# A helical minibinder against a DUF1579 domain

The starting design was a 79-residue helical minibinder that laid its first helix across the strands of its target, a DUF1579 domain-containing protein from Bacteroidota. Nothing was tested at the bench; every structure and every effect on binding was a model's prediction.

Target sequence: METIETSNFSKLIGIWVTKGTVLPDHAELIGIDTYEYILNGNYILHKADVKMGNERSQTFEIISLANTSLANTTKRAKMQYYNTKGKSGSMTGYLTKNIFKIRSTTMKFEGKFNDESTELIGKWFLKENDKWINFIDLKLKKQKESV

Starting binder sequence: SDEDEDEEEEDEIDSILIDVAYALDDAAAKGKLSESKAAALLSIIKYLIRYYKEKGDSSGLESAIGLLQLLMNIVEANQ

In silico complex, binder last:
Amino acid sequence: METIETSNFSKLIGIWVTKGTVLPDHAELIGIDTYEYILNGNYILHKADVKMGNERSQTFEIISLANTSLANTTKRAKMQYYNTKGKSGSMTGYLTKNIFKIRSTTMKFEGKFNDESTELIGKWFLKENDKWINFIDLKLKKQKESV
Amino acid sequence: SDEDEDEEEEDEIDSILIDVAYALDDAAAKGKLSESKAAALLSIIKYLIRYYKEKGDSSGLESAIGLLQLLMNIVEANQ
Repeated sequence: METIETSNFSKLIGIWVTKGTVLPDHAELIGIDTYEYILNGNYILHKADVKMGNERSQTFEIISLANTSLANTTKRAKMQYYNTKGKSGSMTGYLTKNIFKIRSTTMKFEGKFNDESTELIGKWFLKENDKWINFIDLKLKKQKESV
Repeated sequence: SDEDEDEEEEDEIDSILIDVAYALDDAAAKGKLSESKAAALLSIIKYLIRYYKEKGDSSGLESAIGLLQLLMNIVEANQ
């Protein structure tokens, strides 16, 4: 039985310094994203703590490996999030060697790791009027262990 | 090295595979496509991509990627 620890999603584990831009106003985004195994390694807990301009935003996200008939040919994660605005929701994610995508009905992320899995560059999009509008550009740099 | 065509090609194929997976997920959730048929088609195309990559047959690989794109277009047209 494949687990999240044996999947490509294990590349996320660690502490990441996050820098980016909120579009279209080009407000600065800075913060920390952490990924750690929880509950005997059956899940990944993702914590995002970022400041976008003057607004602090925090999100907790539980990531688990989805087992469906389609997922058995391409590994899919279920991502359940809860944020500081009291919103919650569900997204799905796919991570290959270097390509990382996350999607829901209203948002998507498209990103790429470098070969060393030490940098992730990506974009968040919102769906507005049936168009995907890029609203965040991100670069995450993995911190060396024991920061 | 600033040009590693094998890694860029692999990333492009992976990106397309993910986009097809999302299209198939959506079609299955809407009841427009049998999950088992979608999985079988995707498995066949992934096999062909792997086969032609291992043989170094770039013409065959291009054809297999074209089939993957065609599957996505068919699935999206039925939404």

Binder I18 rested against target Y94, T96, I99 and K101, while binder Y22 lay against target Y94 and R103. Around this core, binder D11, D19 and D25 formed salt bridges with target K112, K101 and R76, respectively. Helix 2 met the target around its L70, T73 and T74. Each variant was made from the best design so far, called the parent.

## Helix 1 on the target's strands

The first variant combined E7D with D25N and was predicted to diminish binding greatly. In the parent, binder D25 paired with target R76 and hydrogen-bonded to target Y94, while binder E7 sat near the like-charged target D115. The variant could not be placed reliably. Asparagine lacks the charge for a salt bridge, a plausible cause, although neither change was tested alone.

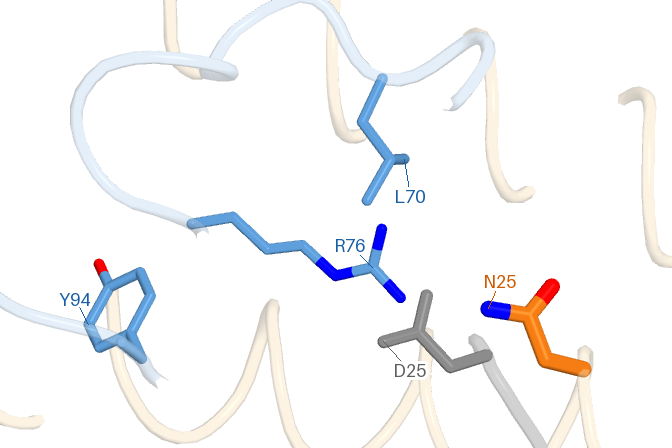
D25N beside target L70, R76 and Y94, with the old side chain in gray, the new one in orange and target residues in blue. Here and below, any dashes link polar atoms that lie close in one sampled model; the text counts only contacts that most of the models share.

S15R with D25W also gave a large predicted loss, with no dependable binding position. Binder S15 had hydrogen-bonded to target K101, so arginine may have brought like charges together. Tryptophan could not replace the charge facing target R76, and either change could have done the damage.

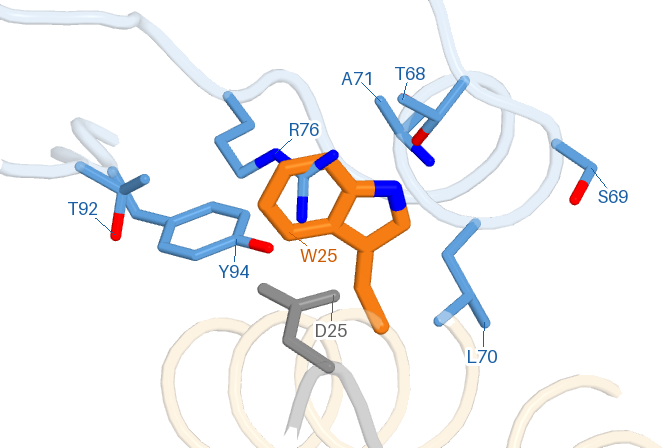
D25W, laid onto the parent's pose, near target L70, R76, T92 and Y94.

Y22N was predicted to destabilize the complex severely. The tyrosine had lain against target Y94 and R103 and hydrogen-bonded to the target backbone at T92, K101 and R103. The variant found no convincing fit, probably because a short amide could not cover the surface that the ring had occupied.

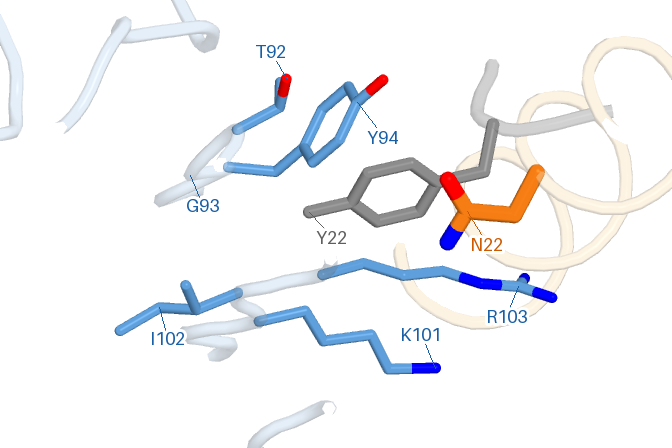
Y22N among target T92, Y94, K101 and R103.

D14Q was expected to enhance affinity, and this variant became the parent. Glutamine kept the hydrogen bond to target T96 and the packing against T96 and I99, and it also reached the backbone of target K97 and N98. The binder shifted, its E10 formed a salt bridge with target K97, and its D19 no longer sat close to target E110. The longer, neutral side chain may have helped directly or through this repositioning.

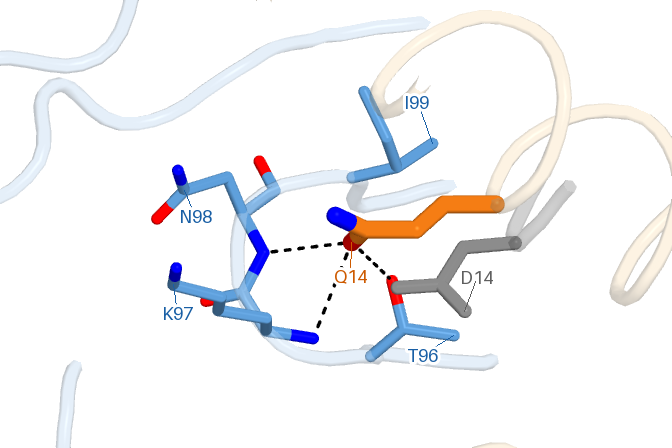
D14Q beside target T96, K97, N98 and I99.

With Y22F and S59D, the modelled interface improved again, and both changes were carried forward. Phenylalanine gave up the tyrosine's hydrogen bonds but nestled against target T92, Y94, K101, I102 and R103, suggesting that the ring mattered more than the hydroxyl. Binder residue 59 went from grazing target T73 to grazing K75, where a negative charge might have helped. The gain could not be assigned to either change, and it came despite binder D19 returning near target E110.

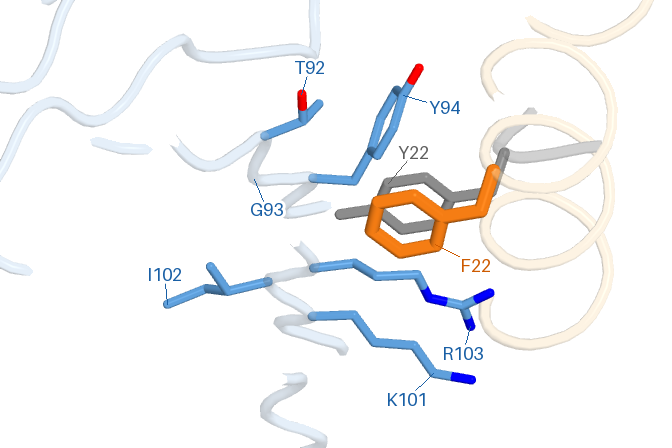
Y22F among target T92, Y94, K101, I102 and R103.

## The margins along helices 2 and 3

N73M left predicted binding essentially unchanged and was not kept. Binder N73 had no lasting contact, and methionine only brushed target S69. The hydrogen bonds from binder Q14 to the backbone of target K97 and N98, which came and went between models, reappeared without evident benefit.

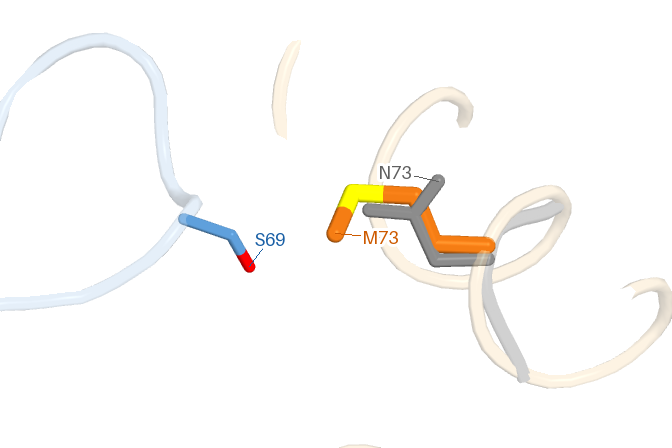
N73M near target S69.

L42R with Q69R was expected to reduce affinity sharply. Neither position held a steady contact before or after, so local contacts did not explain the result. The binder did shift, losing the bridge from its E10 to target K97. Added positive charge may have suited this lysine- and arginine-rich face poorly, or the loss of leucine may have disturbed the binder's own packing.

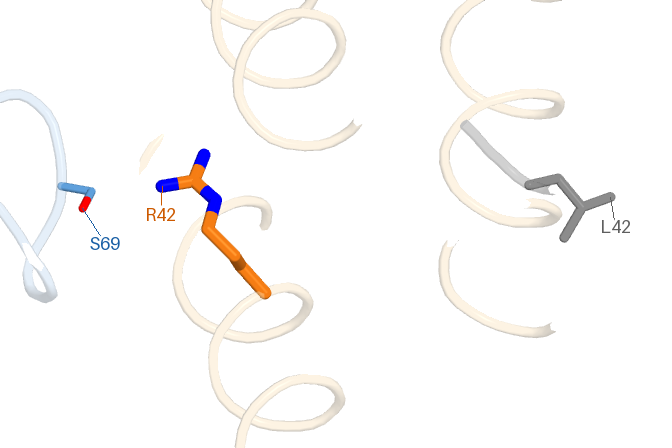
L42R near target S69, with the old binder laid onto the new pose.

## The core of helix 1 and its flanks

The modelled interface deteriorated badly with F22H and D25L, and the binder's position became uncertain. Histidine offered a smaller, more polar ring to the patch around target Y94, while leucine could supply neither the salt bridge to target R76 nor the hydrogen bond to Y94. Both changes may have contributed.

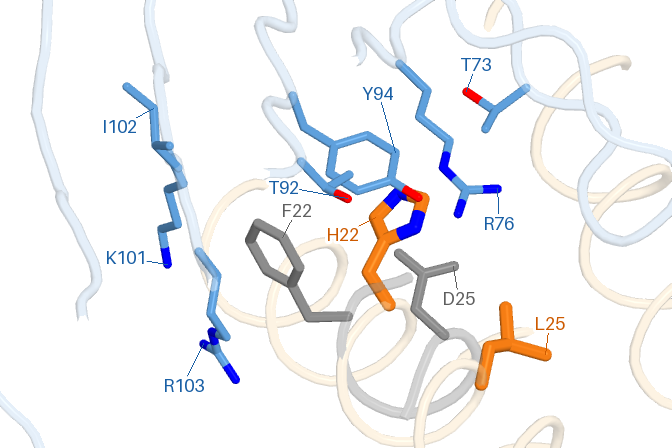
F22H and D25L, laid onto the parent's pose, near target R76, Y94, K101 and R103.

L17T with D59W brought a large predicted loss. Binder residue 17 traded a faint contact with target T96 for one with T74, residue 59 lost its light touch on target K75, and the binder moved. Such marginal contacts hardly accounted for the outcome, though altered packing between the binder's helices might have.

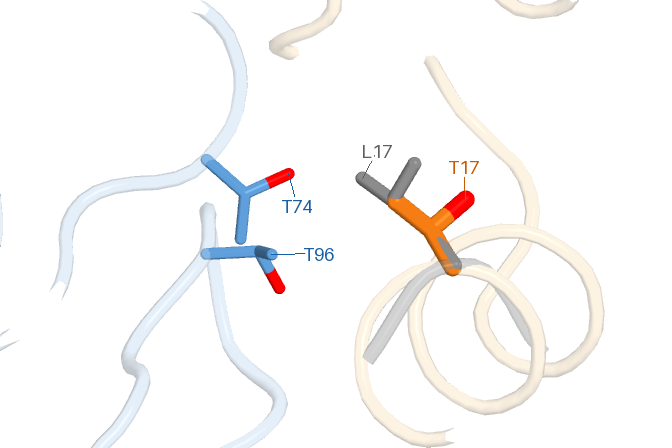
L17T near target T74 and T96.

I18F alone was predicted to diminish binding drastically. Isoleucine had fitted among target Y94, T96, I99 and K101, whereas the phenylalanine variant had no reliable placement. Both residues are hydrophobic, so the likely problem was shape: a broad, rigid ring may not have fitted the space filled by a compact, branched side chain.

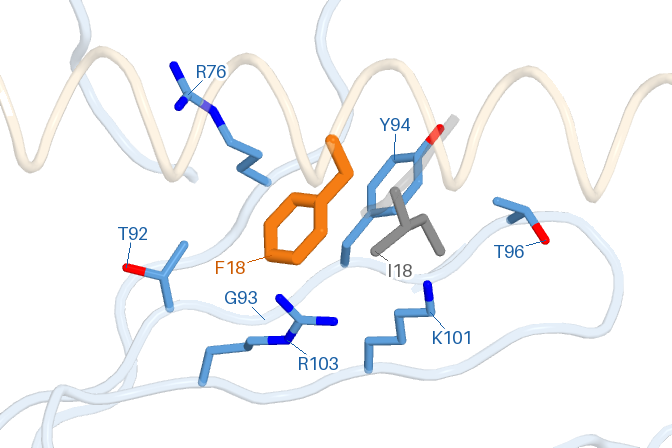
I18F among target Y94, T96, K101 and R103.

Together, E7N and D25I were predicted to destabilize the complex strongly. Asparagine removed the negative charge near target D115, which might have eased a repulsion, yet no trustworthy arrangement emerged. Isoleucine's inability to bond with target R76 and Y94 was the likelier cause, although the pairing left this unproven.

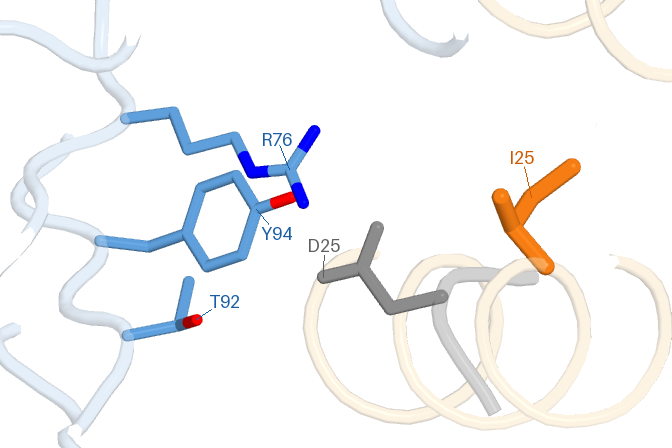
D25I, laid onto the parent's pose, beside target R76, T92 and Y94.

Q14K was expected to reduce affinity greatly. Lysine lay against target T96 and I99 and hydrogen-bonded to N98, as binder D11 now did too. However, the hydrogen bond to target T96 disappeared, along with the bridge from binder E10 to target K97. Aspartate and glutamine had both made the T96 bond, so its loss, or a positive charge beside K97, may have been responsible.

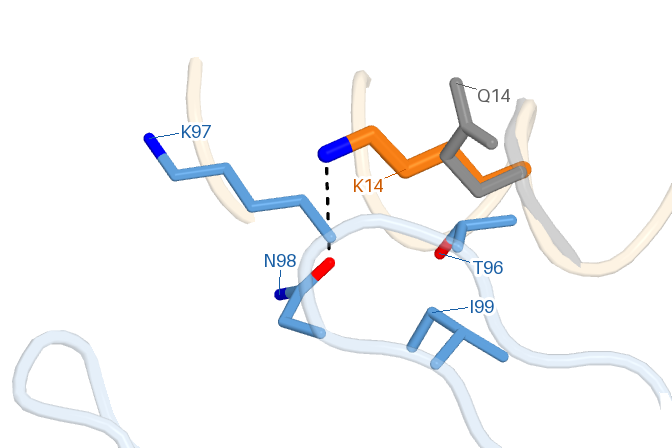
Q14K beside target T96, K97, N98 and I99.

## Helix 3 and the polar rim of helix 1

With D57K and L70F, the modelled interface deteriorated steeply. Binder L70 had packed against the target's own L70, and binder D57, in a loop, had skimmed target K97. Neither replacement kept a steady contact. The binder shifted, its Q14 lost hold of target T96 and I99, and its E10 parted from K97. Extra bulk, reversed charge or both may thus have unsettled helix 1.

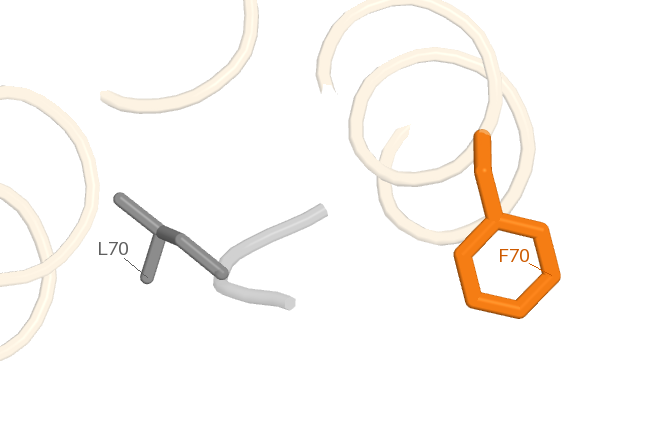
L70F, with the old binder laid onto the new pose and no target residue close enough to be drawn.

D25Y with L70W gave a predicted loss, though a smaller one than the other variants that replaced D25. Tyrosine leaned on target R76 without the former salt bridge or the bond to Y94, and tryptophan left target L70 and only grazed Y94. The bridge from binder E10 was also lost. New contacts may have compensated in part: binder D26 paired with target R103, binder S63 hydrogen-bonded to target T73, and binder L67 met target T74.

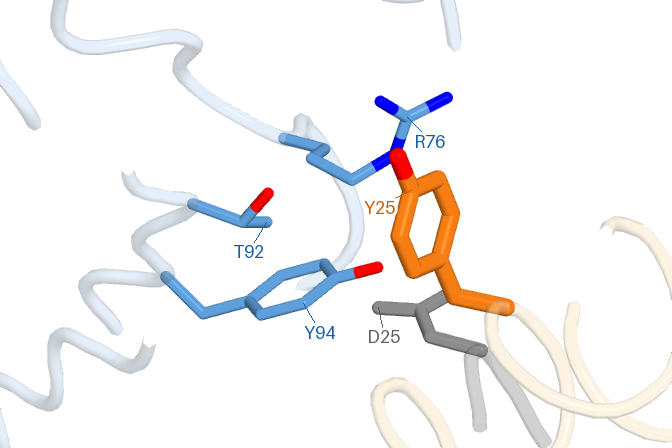
D25Y beside target R76, T92 and Y94.

E7D with Q14D was predicted to boost binding, and this variant became the parent. The restored aspartate hydrogen-bonded to target T96 and packed against T96 and I99, while binder D7 remained near target D115 and the bridge from binder E10 to target K97 was lost. These contacts did not clearly explain the gain. Since the opposite change at position 14 had been favored earlier, the preference there may have depended on the surrounding sequence, or E7D may have supplied the benefit. E7D's presence here also pointed toward D25N as the trouble in the first variant.

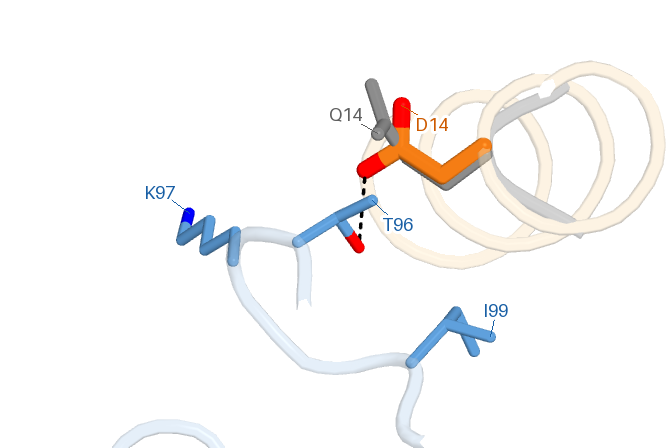
Q14D beside target T96, K97 and I99.

G66A with V75I made no appreciable difference to expected affinity, so the parent stayed. Binder residue 66 only skimmed target A71 in either form, and residue 75 made no lasting contact, which probably left room for these small additions.

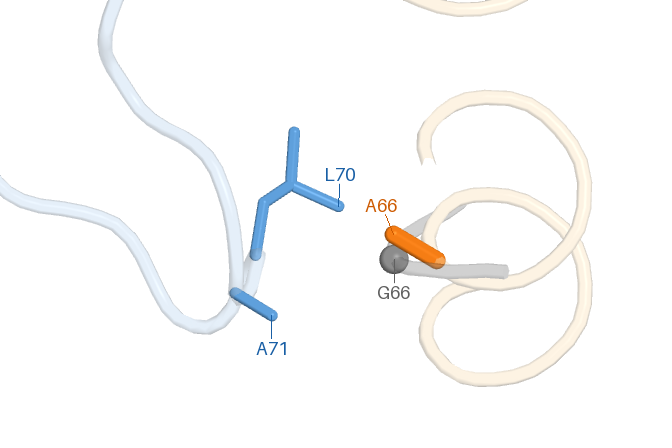
G66A near target L70 and A71.

## The interface as a whole

The best design carried E7D, Y22F and S59D, with position 14 back at its original aspartate. It was predicted to bind far better than the start, and its interface was modelled with confidence.

Final binder sequence: SDEDEDDEEEDEIDSILIDVAFALDDAAAKGKLSESKAAALLSIIKYLIRYYKEKGDSDGLESAIGLLQLLMNIVEANQ

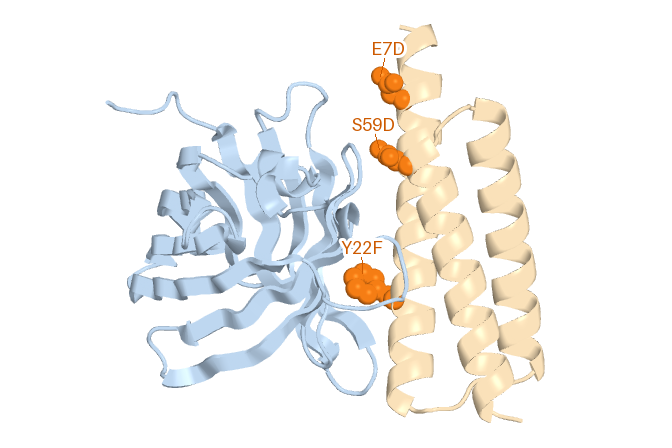
The final complex, with the target in pale blue, the binder in pale orange and the side chains that differ from the start as orange spheres.

The predictions favored a helix with a closely fitted hydrophobic center: a compact isoleucine at binder position 18 and a phenylalanine or tyrosine ring at 22, both against target Y94. Around it they favored aspartate at 25, facing target R76 and Y94, although that position was never changed alone. Binder position 14 suited aspartate or glutamine, each able to hydrogen-bond to target T96. The best design also held salt bridges from binder D11 and D19 to target K112 and K101, hydrogen bonds from binder S15 and S63 to target K101 and N72, and binder L70 against target L70.

The clearest things to avoid, by these predictions, were a bulky ring at binder position 18, a small polar residue at 22 and lysine at 14. Paired changes also argued, less directly, against removing the charge at 25, enlarging the leucine at 70 or adding positive charge opposite this already basic face.